The binder covered a surface built mostly from the strands of its target, a group-specific protein from Bacillus. An exposed strand edge offered backbone hydrogen bonds, and beside it lay a hydrophobic patch bordered by loops bearing polar and acidic side chains.

The target sequence, possibly one domain of the protein: MSKSRAVITFSNNEELIVYEGDMFIPVNVVNFKDEQFTSQSEPYKVWQHTHVGFIPSLTEMISSSSFFSKVDNQDVVYSSSAVVKIANI

The starting design, a 78-residue minibinder: HSSSSKVIVVVSLDSREFAEAYFRVALNIARFLGPGRDRVSIIVFARSRDIPYYRRIADAIRAESGDDRIEWRFRAVD

Predicted complex (target, then binder):
Amino acid sequence: MSKSRAVITFSNNEELIVYEGDMFIPVNVVNFKDEQFTSQSEPYKVWQHTHVGFIPSLTEMISSSSFFSKVDNQDVVYSSSAVVKIANI
Amino acid sequence: HSSSSKVIVVVSLDSREFAEAYFRVALNIARFLGPGRDRVSIIVFARSRDIPYYRRIADAIRAESGDDRIEWRFRAVD
């Protein structure tokens, strides 16, 4: 059984629609003294769990990153800490 | 003082496949985090043989964006 899509809701009420196979570039941030370092992880491909849909995939990506961006839409960078809800549809 | 620090955006690339996407994300992150910082840099780690290719892509992005405040540096990891 599969879900057709997921919806990520952010604290400003914006929504991001995510489909299986969508790819993201996760970004991690480390602060050390007066320096801020960021690093970009390998592209993360969204997958579905047979029984729980997109939740494990999106939770993994969001919880392990500070920011993320869609590979095919680099004009927008999302803040992981602004995510308030993830829903299968 | 709170804004005397720097932002360093690190990009590590094993292949050329997603280079443009990575660099555009890196630029957007640098622009988002950089205001108020003394220095903003993007450092690309890659194989020596790929660095000329990556420089050309980065140069095209810089020309398109017009953002001269952000320093791009390339380091070989062979």
């Amino acid at each position: 059984m599969s879900k057709s899509r997921a919806v990520i809701t952010f604290s400003n009420n914006e929504e991001l629609i995510v489909y299986e196979g969508d790819m993201f570039i996760p970004v991690n941030v480390v602060n050390f003294k007066d320096e801020q370092f960021t690093s970009q992880s390998e592209p993360y491909k969204v997958w579905q769990h047979t029984h729980v849909g997109f939740i494990p995939s999106l939770t993994e990506m969001i919880s392990s990153s500070s920011f993320f961006s869609k590979v095919d839409n680099q004009d927008v960078v999302y803040s992981s800490s602004a995510v308030v809800k993830i829903a299968n549809i | 003082h709170s804004s005397s620090s720097k932002v360093i955006v690190v990009v590590s690339l094993d292949s050329r496949e997603f280079a443009e996407a990575y660099f555009r994300v890196a630029l957007n992150i640098a622009r988002f985090l950089g205001p108020g910082r003394d220095r903003v840099s993007i450092i690309v780690f890659a194989r020596s043989r790929d660095i000329p290719y990556y420089r050309r892509i980065a140069d095209a992005i810089r020309a398109e964006s017009g953002d001269d405040r952000i320093e791009w540096r390339f380091r070989a990891v062979d």

All structures and binding effects described here were predicted by a model, and experiments might show something different.

The binder's first strand paired through K6, I8 and V10 with the backbone of target D34, Q36 and T38. Its first helix laid F18, Y22, V25, I29 and F32 across the patch, which included target M23, I25, V27, F67 and V77. Each candidate was made from the current lead, initially this design, and judged against it.

The first candidate carried I43F, at a second-strand position with no lasting target contact. The change was predicted to be neutral. Phenylalanine did not engage the target either, which probably explained the indifference, and it was not kept.

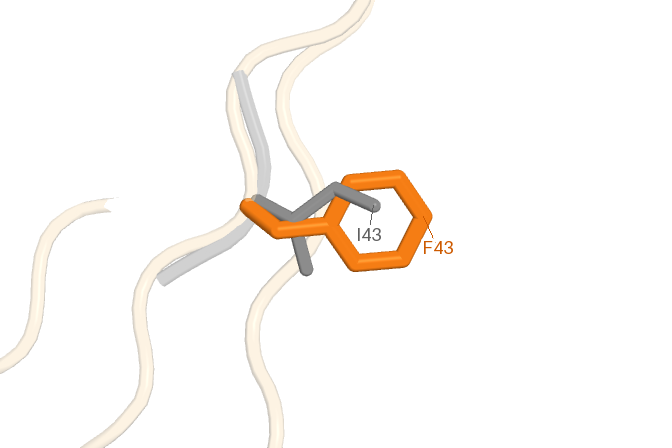
I43F, with the old side chain gray and the new one orange; target residues, blue in close-ups, were too distant to draw. Each close-up shows one of several predicted models, with close polar atoms joined by dashes; only those that persist from model to model count as bonds in the text.

I29L altered a helix residue that rested against target V27, T38, F67 and V77. This candidate was expected to be a weaker binder. It could not be placed reliably on the target, so its contacts were unknown. Since leucine matches isoleucine in size, the site plausibly cared where the side chain branched.

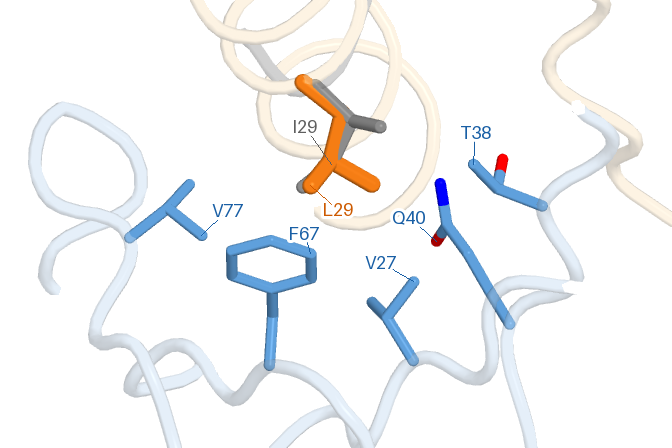
I29L among target V27, T38, F67 and V77.

Y22R replaced a helix tyrosine that touched target I25 and P43 and hydrogen-bonded with target Q40 and S41. The change was predicted to be beneficial, and the candidate became the current lead. Arginine preserved the packing and added a side-chain hydrogen bond to target Q40 and a salt bridge to E42, while nearby binder contacts shifted. A long, positively charged donor apparently suited this polar rim.

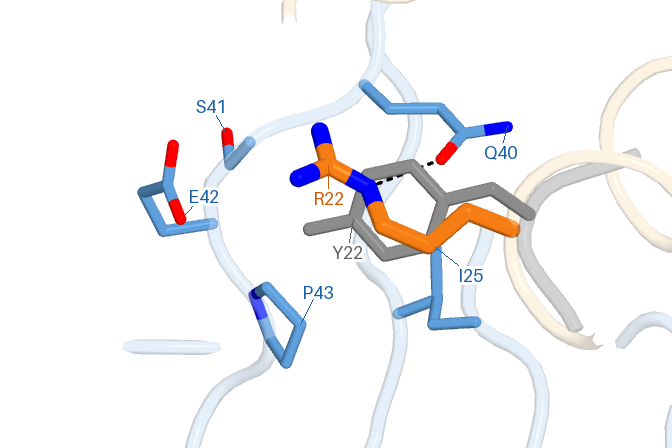
Y22R beside target I25, Q40, E42 and P43.

V10L+I29L joined the leucine swap over the hydrophobic patch to a change at strand residue V10, which now paired with target T38 and Q40 and touched S39. The result was a much poorer predicted binder, with no trustworthy bound arrangement. I29L was the natural suspect from its earlier showing, although this candidate alone could not divide the blame.

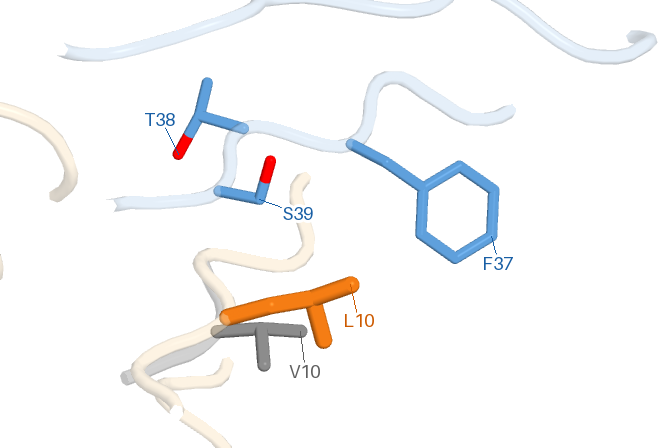
V10L near target F37, T38 and S39.

I29L was then made alone in the current lead, where the isoleucine still met target V27, T38, F67 and V77. It was predicted to be strongly deleterious. Again no dependable complex emerged, showing that this change needed no help from V10L to do harm.

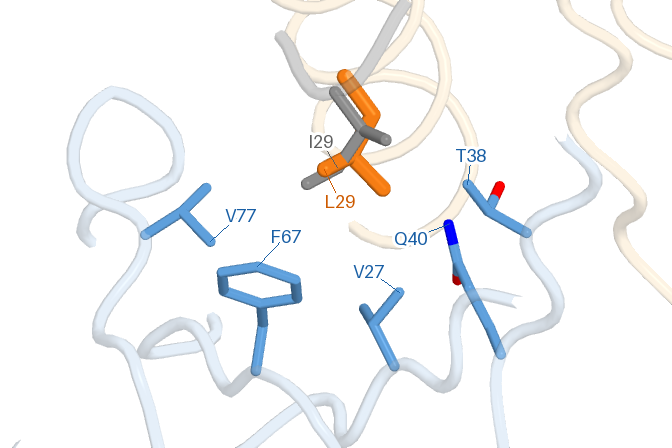
I29L with target V27, T38, Q40, F67 and V77.

L33N changed a helix leucine that leaned on target Q36. Weaker binding was predicted. Asparagine gained a hydrogen bond to that glutamine, but binder I29 lost target F67 and V77, and binder F32 also lost F67. The new polar contact seemed poor payment for the hydrophobic packing.

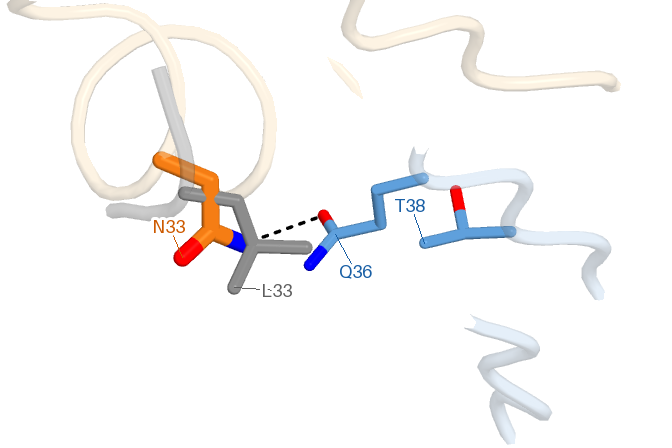
L33N next to target Q36 and T38.

K6P removed a strand lysine that paired with the backbone of target D34 and Q36 and formed a salt bridge with E35. The candidate was a poorer predicted binder. Proline still touched target E35 and bonded to Q36, but the salt bridge and the pairing with D34 disappeared. Its lack of both a charge and a backbone NH offered a likely explanation.

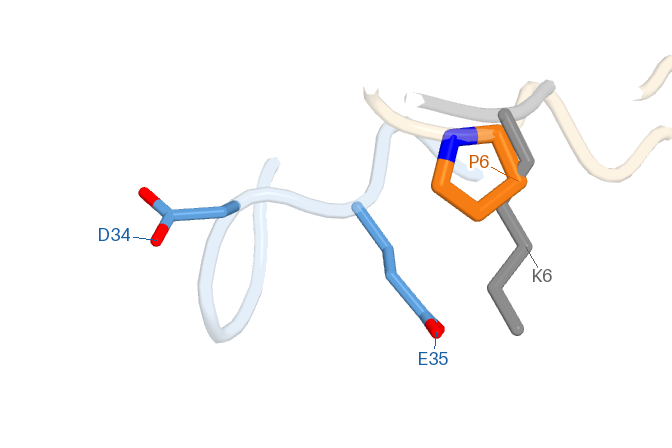
K6P beside target D34 and E35.

D14G+R24Y changed a loop aspartate near the like-charged target E42 and a helix arginine lying against target Q74. Together they were predicted to be deleterious. Glycine hardly reached E42, and tyrosine maintained the contact with Q74. The contacts did not explain the decline, and neither change was tested alone.

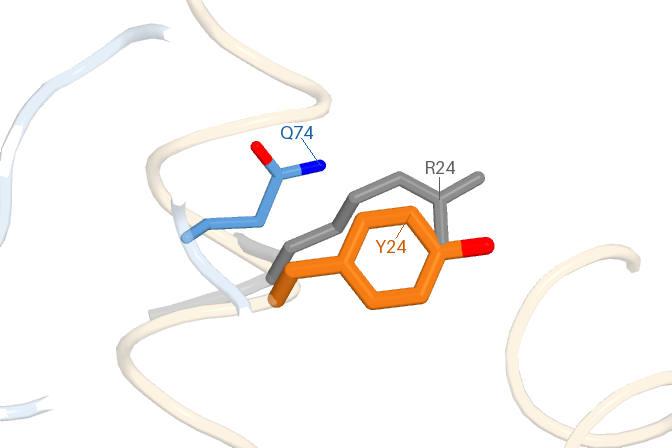
R24Y against target Q74.

V25M lengthened a helix side chain that sat against target I25 and Q74. A much weaker binder was expected. The model found no convincing placement for it, perhaps because methionine was too long for the space between helix and target.

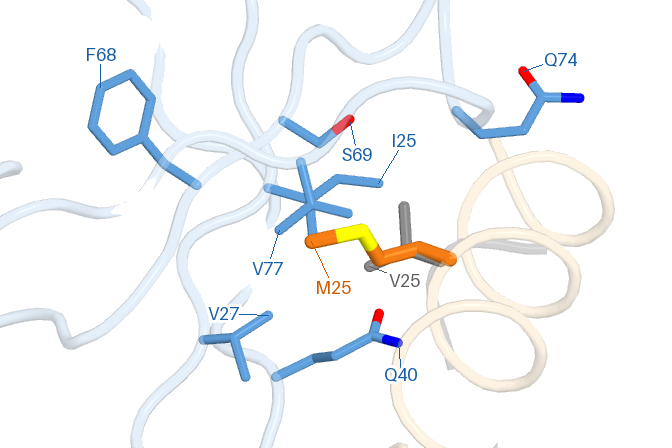
V25M among target I25, V27, Q40, S69 and Q74.

N28K replaced a helix asparagine that hydrogen-bonded to the backbone of target Q74. The change was predicted to be deleterious. Lysine lay against target D75 and V77 but gave up the hydrogen bond, suggesting that this bond was worth more than the added packing.

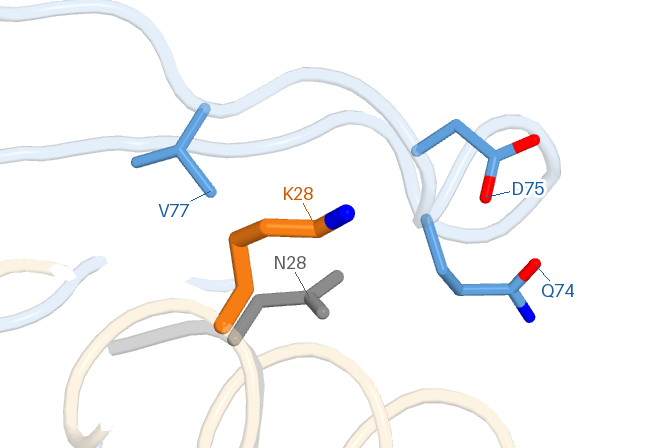
N28K near target Q74, D75 and V77.

V10Q put a polar residue where valine paired with target T38 and Q40 and touched S39. The prediction was neutral, and the current lead stayed. Glutamine made the same contacts, as seemed reasonable for a position that worked mainly through its backbone.

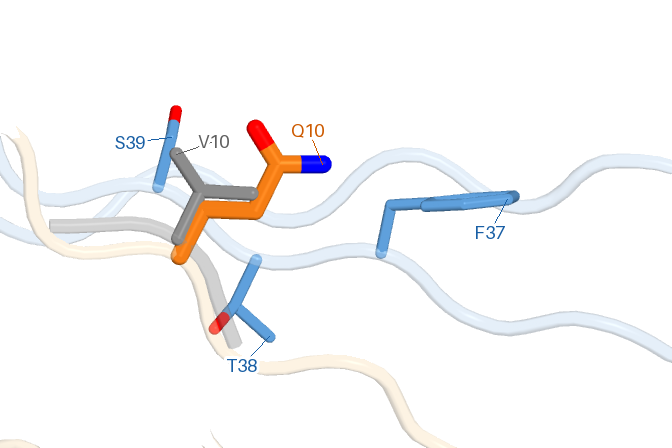
V10Q alongside target F37, T38 and S39.

A21L enlarged a helix alanine tucked against target V71 and Q74. This made a far poorer predicted binder, whose position on the target was left uncertain. The helix probably approached that target loop too closely to accommodate leucine.

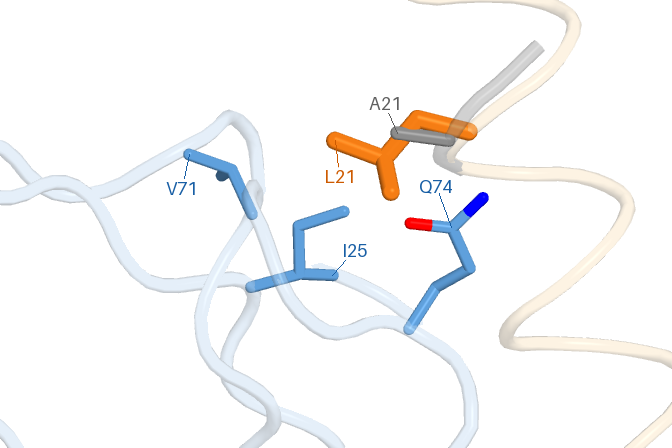
A21L facing target I25, V71 and Q74.

I8R+V9I altered neighbours on the first strand: I8 paired with target Q36 and T38 and touched F37, while V9 only grazed T38. The candidate was expected to bind more weakly. Arginine kept the old contacts and added a salt bridge to target E35, and isoleucine settled against T38, but binder K6 lost its backbone bond to target D34. Fraying at that end of the pairing may have outweighed the gains.

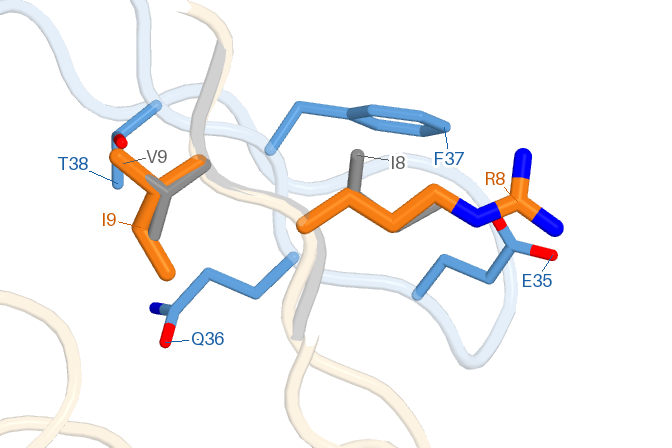
I8R+V9I along target E35, Q36, F37 and T38.

V10L+V25L enlarged both the strand valine beside target S39 and the helix valine on target I25 and Q74. The pair was predicted to be neutral and was not adopted. L10 retained the strand contacts, and L25 additionally reached target Q40 and S69. However, binder A21 lost target V71, and binder I29 lost target F67 and V77, so gains and losses may have cancelled.

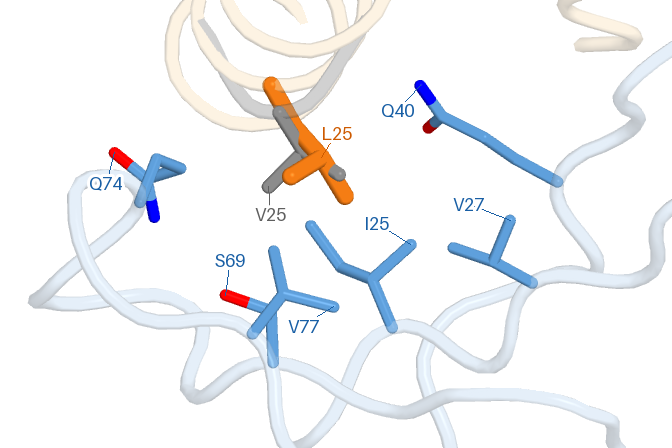
V25L among target I25, Q40, S69 and Q74.

V10L+N28T combined the same strand change with replacement of the asparagine bonded to the backbone of target Q74. This candidate was expected to be a much stronger binder, and it became the current lead, carrying both changes along with Y22R. Threonine kept the hydrogen bond while also touching target D75 and V77, a combination that lysine had not managed. Binder V25 regained target S69, and L10 held target T38 and S39 but lost its backbone bond to Q40. Threonine's hydroxyl and methyl groups offered an attractive explanation, but N28T was never tested without V10L, so the credit belonged to the pair.

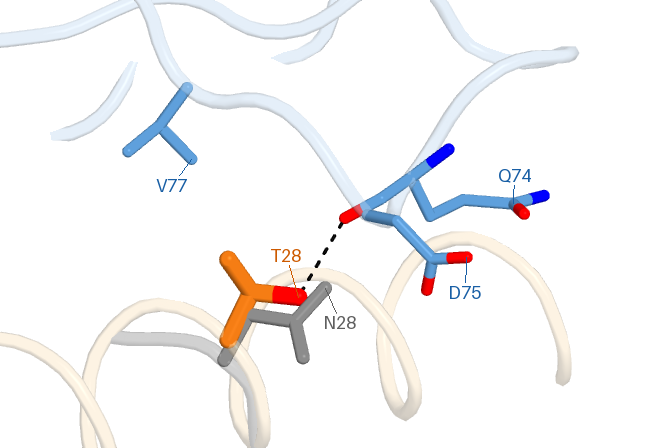
N28T beside target Q74, D75 and V77.

I8R was next tried alone, replacing the isoleucine that paired with target Q36 and T38 and lay on F37. Predicted binding was essentially unchanged, and isoleucine stayed. Arginine preserved those contacts and again bridged to target E35. Such a salt bridge may have added little because water competes well for exposed charges.

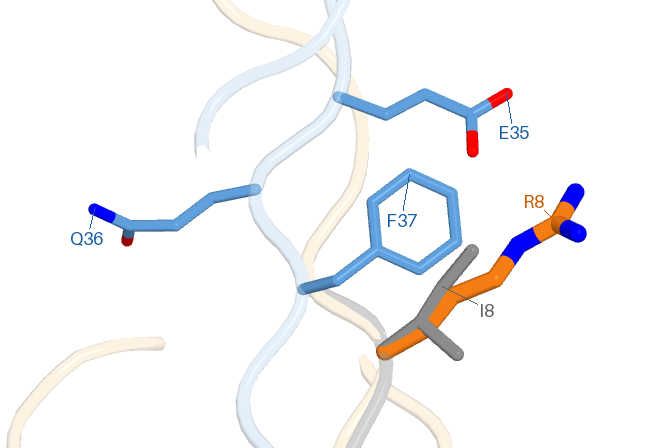
I8R near target E35, Q36 and F37.

V25L was made in the current lead, whose valine touched target I25, S69 and Q74. The change was predicted to be strongly deleterious. Leucine added target Q40, and polar contacts formed elsewhere, but binder T28 lost target V77 and binder I29 lost both F67 and V77. The larger residue probably levered the helix off the patch. The neutral result of V10L+V25L had come against an earlier lead, which lacked T28 and perhaps had less to lose.

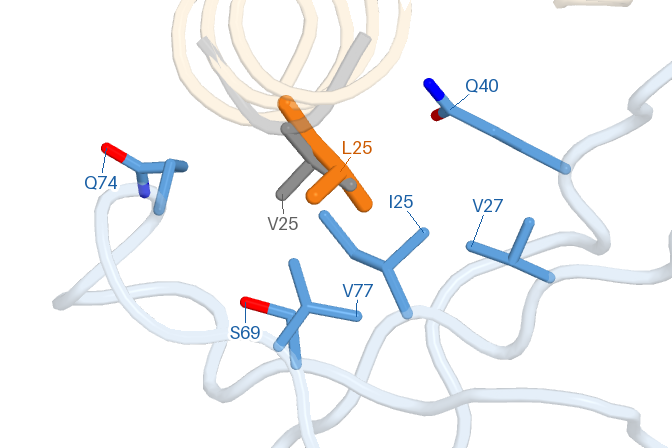
V25L with target I25, Q40, S69, Q74 and V77.

D14K+V25L repeated that helix change and reversed the charge of the loop aspartate near target E42. The outcome was a poorer predicted binder. Lysine scarcely reached E42, and binder T28 and I29 lost the same packing as before. The drop was smaller than with V25L alone, so relief of charge repulsion may have compensated in part.

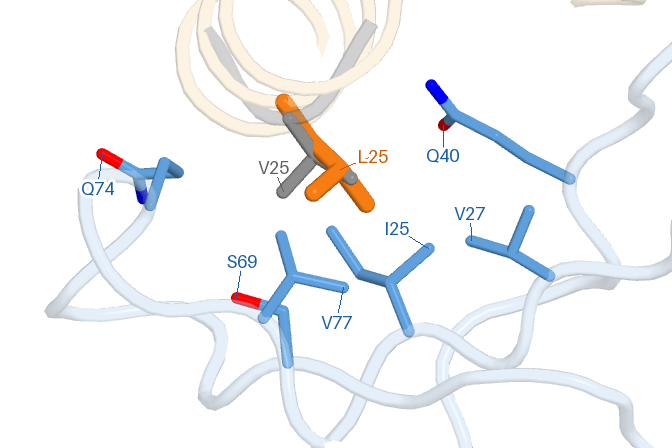
V25L surrounded by target I25, V27, S69, Q74 and V77.

R37H replaced a loop arginine that hydrogen-bonded to target Q36. The candidate was expected to be a weaker binder. Histidine only brushed target D34 and Q36, presumably being too short to maintain the bond.

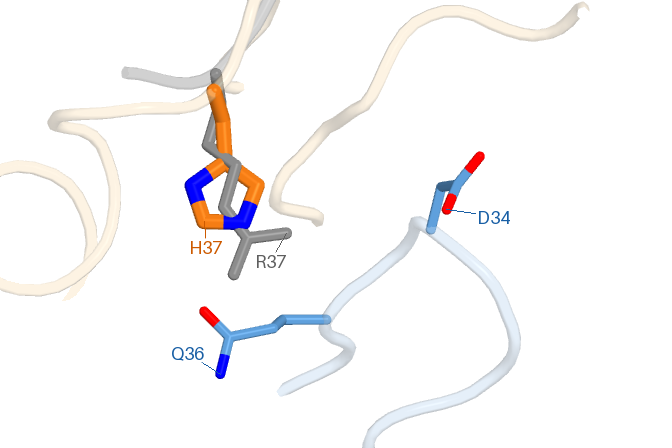
R37H near target D34 and Q36.

The best design overall carried V10L+Y22R+N28T. It was a far better predicted binder than the starting design, and its interface was modelled with confidence.

Its sequence: HSSSSKVIVLVSLDSREFAEARFRVALTIARFLGPGRDRVSIIVFARSRDIPYYRRIADAIRAESGDDRIEWRFRAVD

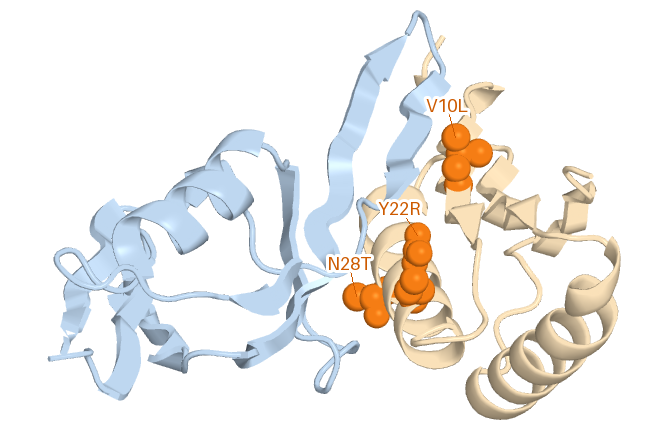
The final complex, with the target pale blue, the binder pale orange and the side chains changed by V10L+Y22R+N28T as orange spheres.

Taken together, the predictions favored a binder that paired with the target's strand edge while seating a helix closely on the adjacent patch. Binder positions 6, 8 and 10 supplied the backbone pairing. Position 6 did better with lysine, next to target E35, than with proline, whereas position 8 tolerated arginine and position 10 accepted glutamine or leucine.

The helix was more demanding. The favored pattern was a small alanine at 21, a compact valine at 25 and a beta-branched isoleucine at 29, with leucine preferred to asparagine at 33. Binder F18 and F32 contributed aromatic packing but were never varied. Around the rim, the predictions favored arginine at 22 to bond with target Q40, although its salt bridge to E42 did not persist in the best design. They also favored arginine at 37 to reach target Q36 and, in company with L10, threonine at 28 to hold the backbone of target Q74 while touching D75 and V77. The things to avoid were extra bulk at 21 or 25, leucine at 29, proline at 6, and new polar contacts bought at the cost of packing on target F67 and V77.